# Reshaping a minibinder against a Digenea deoxynucleoside kinase domain

The target was a deoxynucleoside kinase domain-containing protein from Digenea: MGGVTKRFTVTVEGNIGCGKSTFLRYFDQLSENTEVLQEPLYLWKDARGHNLFELMYKDSTRWAIPFQAQVLVTLLDRQLRPQTAPVRLVERSIYSCRYCFVENMHSDGHISVPDYKELDEIFDWAFTKKAGPIDLIVYLRASPTTCLDRVRRRNRAGEDSIPLAYLQSLHERHEAWLMQGRFGPLPAPILVFDCEAPLPKLLVDYRVRQSEVMCGVPITTDAESNDLS

The starting design was an 82-residue minibinder: EEEEEEEDEEELDEEFEEFRKFALRLLRKMVKEDIEDADVVHEQFDIFFEIVAGGEDEEEIMELIEELREEFEEILEELEEE

A model of the two together, with the target as the first chain:
Amino acid sequence: MGGVTKRFTVTVEGNIGCGKSTFLRYFDQLSENTEVLQEPLYLWKDARGHNLFELMYKDSTRWAIPFQAQVLVTLLDRQLRPQTAPVRLVERSIYSCRYCFVENMHSDGHISVPDYKELDEIFDWAFTKKAGPIDLIVYLRASPTTCLDRVRRRNRAGEDSIPLAYLQSLHERHEAWLMQGRFGPLPAPILVFDCEAPLPKLLVDYRVRQSEVMCGVPITTDAESNDLS
Amino acid sequence: EEEEEEEDEEELDEEFEEFRKFALRLLRKMVKEDIEDADVVHEQFDIFFEIVAGGEDEEEIMELIEELREEFEEILEELEEE
């Protein structure tokens, strides 16, 4: 449309409980020049009355492939949504889906070797044909124990039973992908935040580095004024 | 009664094997056919989850899966230009 400037897409990656919600809320409230696209969890928690997470909890091997198919489809649908703000922050990506969650399910024996190979080909196609440009990857890095403490403290329904071992596995997957080059060059530059720190320190870090997260797009004060009112 | 429940679970396991294969085939077609209307594909998976997770009987589930697959292939042909 008329008046369009360069638009930036920033993916926000990190383990369960690493602080993505706080980070995204900070930037959502910071500027009208941002929009936040959360993971479409509501679609996965209510697929015509069925909670896919509960199905996965009861039988991961049975439900892993159908669940991952739904996740990929809904993430691709999210990506096709027209961008209305100069900076779009998206919670996770098809890359984290493949390199962290699919990889982990396969490693845990929930996805057979033939199915894993087929998914790998499907994701490669999606990366090539369906992934839009990503300008920045934000990695909110926190240890599994910190993530577990935060998960327990926030006490969300369905998270009481997440074991430390699962968070350890996902942490290792994020590290292998984002820090160790397991899957080759990243699709965008990476900005790493140390999310071990207490919330007051994190908020200072977010403010100090917000220009980097915004890809240099200016900040307005309109959203901040509304929140302070 | 217990034997009947075990038979139902075994039939449902076979249905999930077919569903697993169907989900991969559907996903492969979607990605390779360059479908731009992902919400239509998502709706088909939602309907499939309702049918399979809500599970009445195997024959009805298999018939609905076949109809859904045929409808999806038709939708793919109509929507490929987006």

The site on the target was mostly helical. Its nonpolar residues, including W63, I65, P66, A69, V73, I122 and W125, were accompanied by basic R48, R62 and K130 and acidic D77, D115, E118 and E121. The binder met this surface with two helices and their connecting loop.

All structures and outcomes here were computed by a predictive model, and none was measured. Each design was compared with the parent sequence, meaning the best one up to that point. Residues belong to the binder unless assigned to the target.

## The two helices and their connecting loop

Applied to the parent sequence, F16I/V31W/E36D was predicted to disfavor binding. In helix 1, F16 had rested against target R62 and W63, and V31 against target W125 and A126, while loop residue E36 only grazed the target. The variant could not be placed reliably, so crowding by the large tryptophan was only a possible cause.

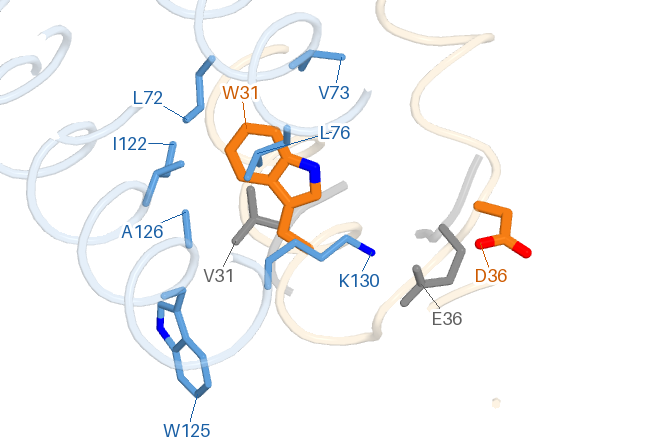
V31W and E36D near target I122, W125 and K130, with old side chains gray, new ones orange and target residues blue, as in all close-ups. In every panel, a dashed line is a polar contact in that particular model; a bond that most other predictions lack is treated as absent in the text.

Following V31L/D39R/F49L, predicted binding was reduced. Arginine might have complemented target D77, but the model gave no dependable complex. F49 in helix 2 had reached target A47, L52, W63, P66 and Q70, a span that leucine may have been too small to cover.

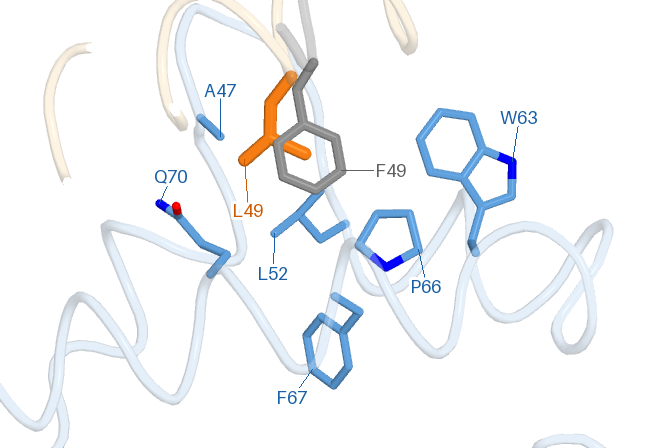
F49L among target L52, W63, P66 and Q70.

A23I/L24F yielded a binder expected to grip the target more firmly than the parent sequence did. In helix 1, A23 had scarcely reached target I65, whereas isoleucine met target P66. F24 kept the leucine's contacts with target I65, D115, E118 and L119 and added I122. The larger side chains probably covered this surface more fully, and both were kept.

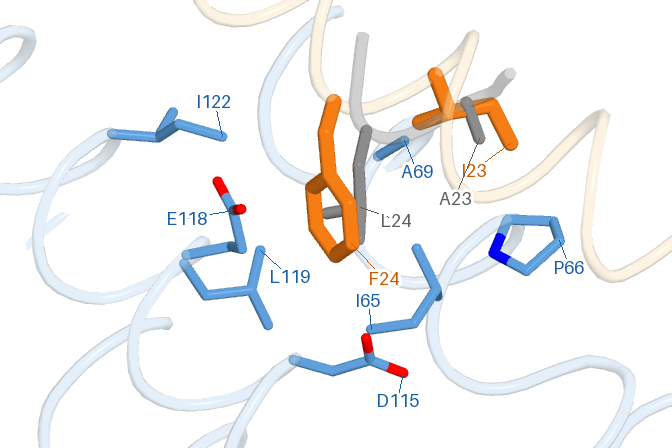
L24F and A23I beside target I65, P66, L119 and I122.

On this new parent, K32R/I35L/H42K was predicted to favor binding. K42 in helix 2 retained the histidine's contacts with target V73 and T74 and added a salt bridge to target D77. That charge pair was the likeliest benefit, since R32 lost the lysine's contact with target W125 and L35 gave up target L80. All three swaps were carried forward.

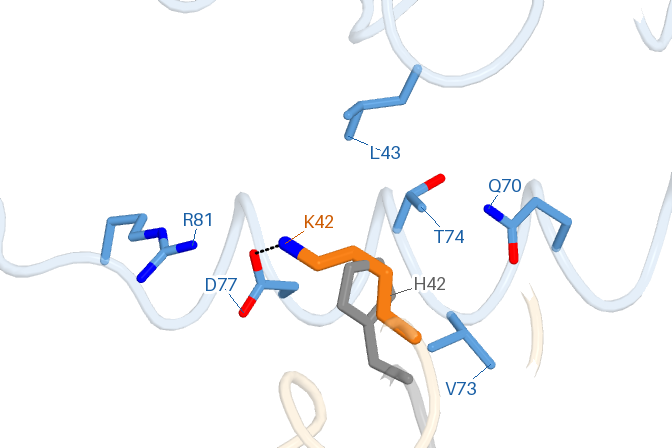
H42K beside target V73, T74 and D77.

## Around target R48, R62 and W63

After F16L/F48L/V52A, computed binding fell sharply, and no trustworthy arrangement emerged. F16 and V52 had both leaned on target W63, while F48 in helix 2 had no consistent partner on the target. With three side chains shrinking together, the cause could have lain at the interface or within the binder's fold.

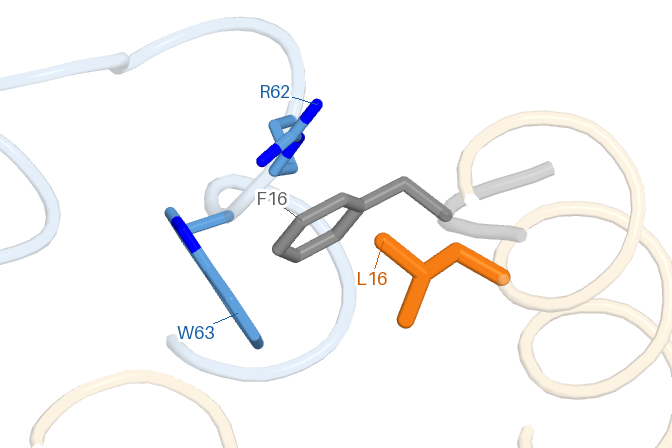
F16L beside target R62 and W63.

V41N/E50S, both in helix 2, gave a binder modelled to hold the target less firmly than its parent. N41 lost the valine's faint contact with target V73. S50 still touched target R48, but the backbone hydrogen bond to target H50 disappeared, and serine offered no negative charge to complement the arginine.

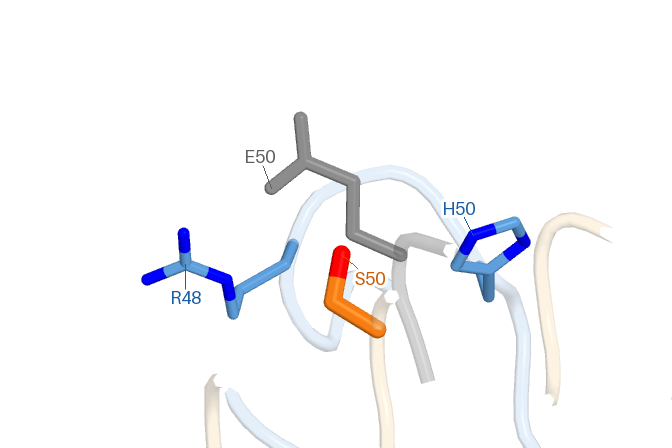
E50S near target R48 and H50.

Introduced into the parent sequence, E9K/R28V/E50R was predicted to disfavor binding strongly. The swaps removed the charges behind two salt bridges, E9 with target R62 and R28 with target E118, and put an arginine where E50 had faced target R48. Poorer charge matching was a plausible cause, although the variant's placement was too uncertain to confirm it.

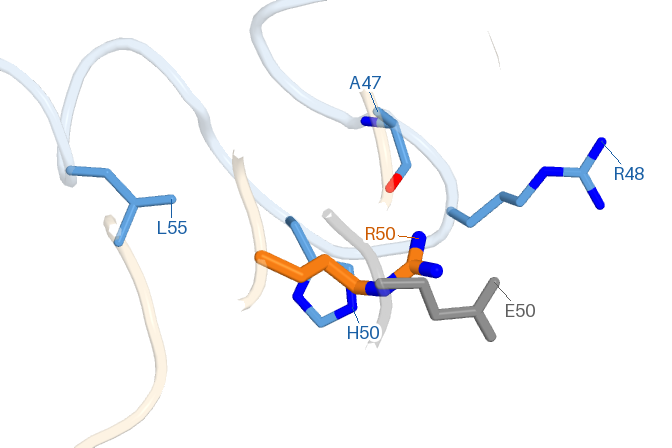
E50R near target R48 and H50, with the variant laid onto the parent's pose.

With F16Y/F49Y, predicted binding was reduced. Both phenylalanines had contacted target W63, with F49 also against target L52, P66 and Q70. An added hydroxyl can be costly in such greasy surroundings unless it finds a partner, but no reliable structure was available to check this.

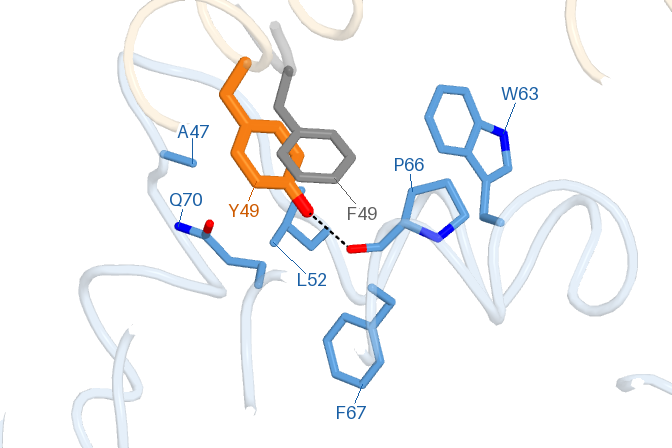
F49Y among target L52, W63, P66 and Q70.

V52A/G54A produced a binder expected to grip about as firmly as its parent. Position 52 moved from target W63 to target L52, and A54 made no lasting contact. A new salt bridge from E56 to target K58 may have offset F49's loss of target W63 and P66. The parent was retained.

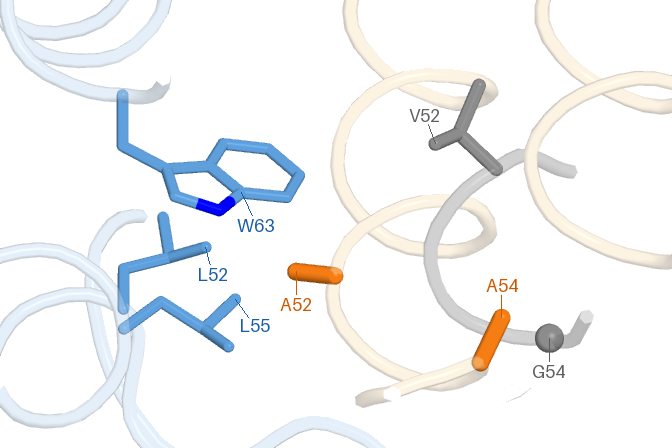
V52A and G54A near target L52, L55 and W63, with the old binder laid onto the new pose.

## Around target V73, E118 and I122

Applied to the parent sequence, E9Q/A38V/F45L was predicted to favor binding greatly. In the loop, A38 had only brushed target V73, whereas valine engaged target V73, L76 and D77. L45 in helix 2 kept target A69 and V73 but let go of Q70. Q9 gave up the salt bridge to target R62, and E15 formed one instead. A better fit around target V73 may have explained the gain, though no swap was tested alone. This design became the parent.

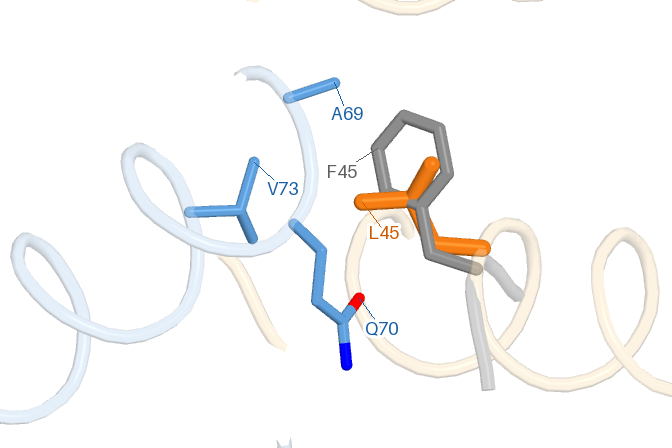
F45L beside target A69, Q70 and V73.

Following R28M/V31A, modelled binding dropped steeply. M28 touched target I122 but could not replace the arginine's salt bridge to target E118. A31 stayed against target W125, gaining a backbone hydrogen bond, yet lost target I122. Either loss could have mattered.

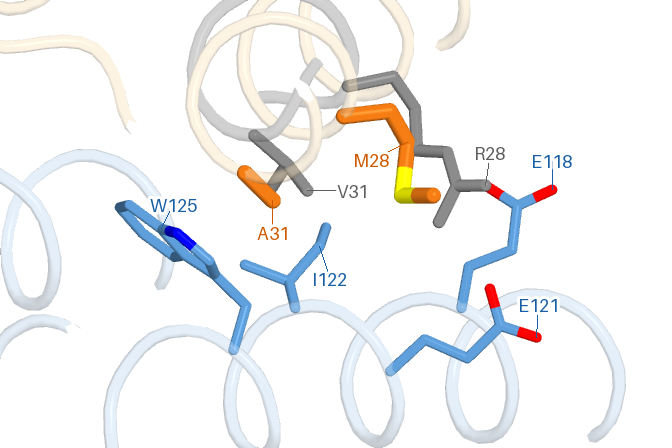
R28M and V31A near target E118, E121, I122 and W125.

R28K/E50K yielded a binder predicted to grip less firmly than the parent sequence. K28 preserved the bridge to target E118. K50, however, turned a salt bridge with target R48 into a meeting of positive charges, making it the more likely liability.

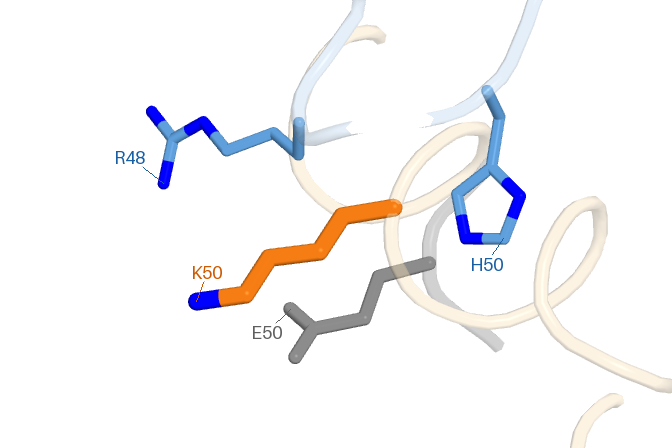
K50 of the E50K swap beside target R48 and H50.

On the same parent, F24R/D39Y was predicted to disfavor binding heavily. R24 formed salt bridges with target D115 and E118 but abandoned the ring's contacts with target I65, L119 and I122. Y39 replaced an acid close to target D77 with a neutral contact. These apparent electrostatic gains seemingly could not pay for the lost nonpolar packing.

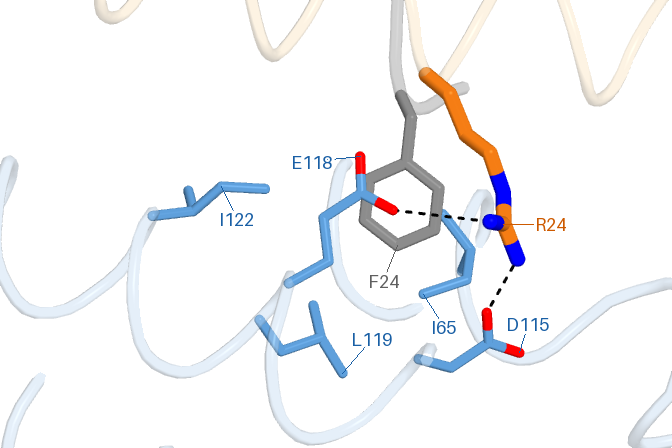
F24R among target I65, D115, E118, L119 and I122.

## Along helix 1 and the facing helix 2

After F16L/V52A, predicted binding was enhanced, and both swaps were kept. L16 added target T61 to the contact with R62, A52 still met target W63, and D46 regained a hydrogen bond to target Q70. The same pair had fared badly alongside F48L, which cast suspicion on that third swap, although the parent had also changed since then.

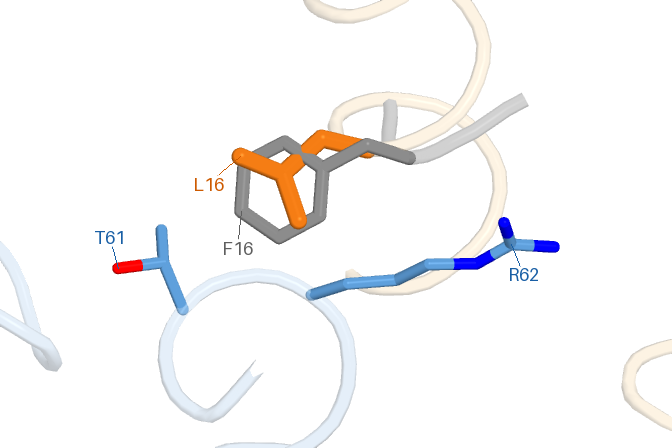
F16L beside target T61 and R62.

F24N/D46Y gave a binder expected to grip far less firmly than this new parent. N24 only skimmed target I65, leaving the rest of the phenylalanine's patch unattended. Y46 lay against target A47, R48 and Q70 but lost the hydrogen bond to Q70. As with F24R, the result suggested that position 24 needed nonpolar bulk.

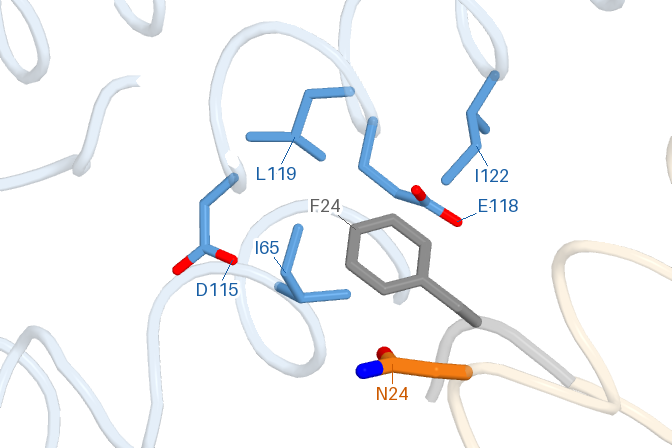
F24N near target I65, L119 and I122.

Applied to the parent sequence, R20K/V31L/D39G was predicted to disfavor binding. K20 kept the salt bridge to target D115, L31 added target A126 and K130, and G39 removed a negative charge near target D77. These contacts did not explain the decline. Glycine may have loosened the start of helix 2, and F19 did lose target R62 and W63.

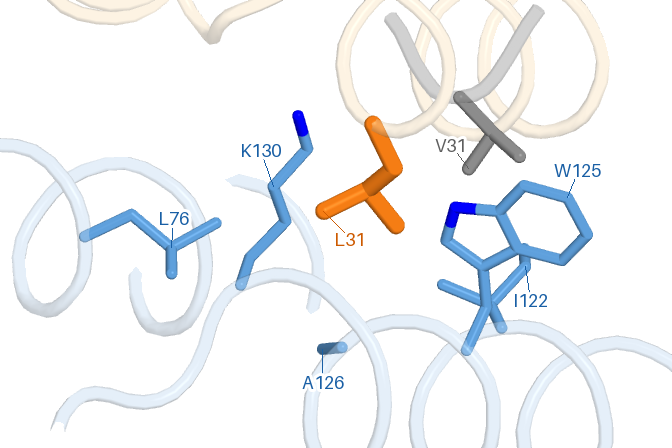
V31L near target I122, W125, A126 and K130.

## The whole interface

The best design was the parent that emerged from F16L/V52A, which also carried E9Q, A23I, L24F, K32R, I35L, A38V, H42K and F45L. It had a confidently modelled interface and was predicted to bind far better than the starting design.

Its sequence was: EEEEEEEDQEELDEELEEFRKFIFRLLRKMVREDLEDVDVVKEQLDIFFEIAAGGEDEEEIMELIEELREEFEEILEELEEE

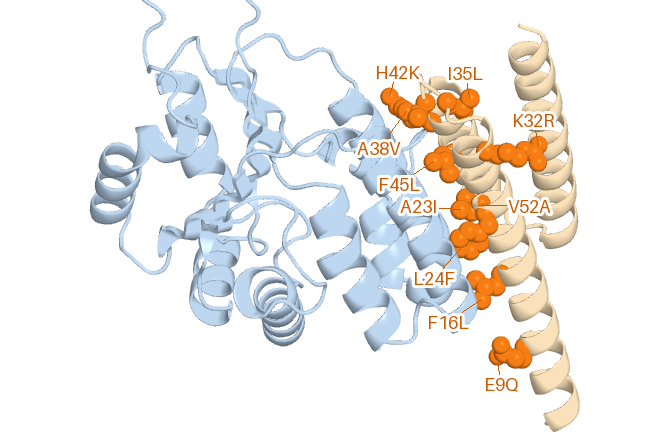
The final complex, with the target pale blue, the binder pale orange and side chains that differ from the start as orange spheres.

The predictions favored a nonpolar center. Helix 1 supplied I23 against target I65 and P66, a bulky F24 against target L119 and I122, and a compact V31 against target W125. V38 and L45 covered target V73, and phenylalanine at 49 spanned target L52, W63 and P66. Smaller L16 and A52 sufficed near target R62 and W63, with F48 left intact.

Around that center, the predictions favored matched charges: basic residues at 20, 28 and 42 for target D115, E118 and D77, and acids at 15, 34 and 50 for target R62, K130 and R48. D46 added a hydrogen bond to target Q70.

Because swaps always came in groups, the warnings are inferences. The predictions argued against polar residues at 24, uncharged ones at 28, basic ones at 50, and leucine or tyrosine at 49. No design that replaced V31 or D39 came out ahead, so neither extra contacts nor the removal of an apparent repulsion guaranteed better predicted binding.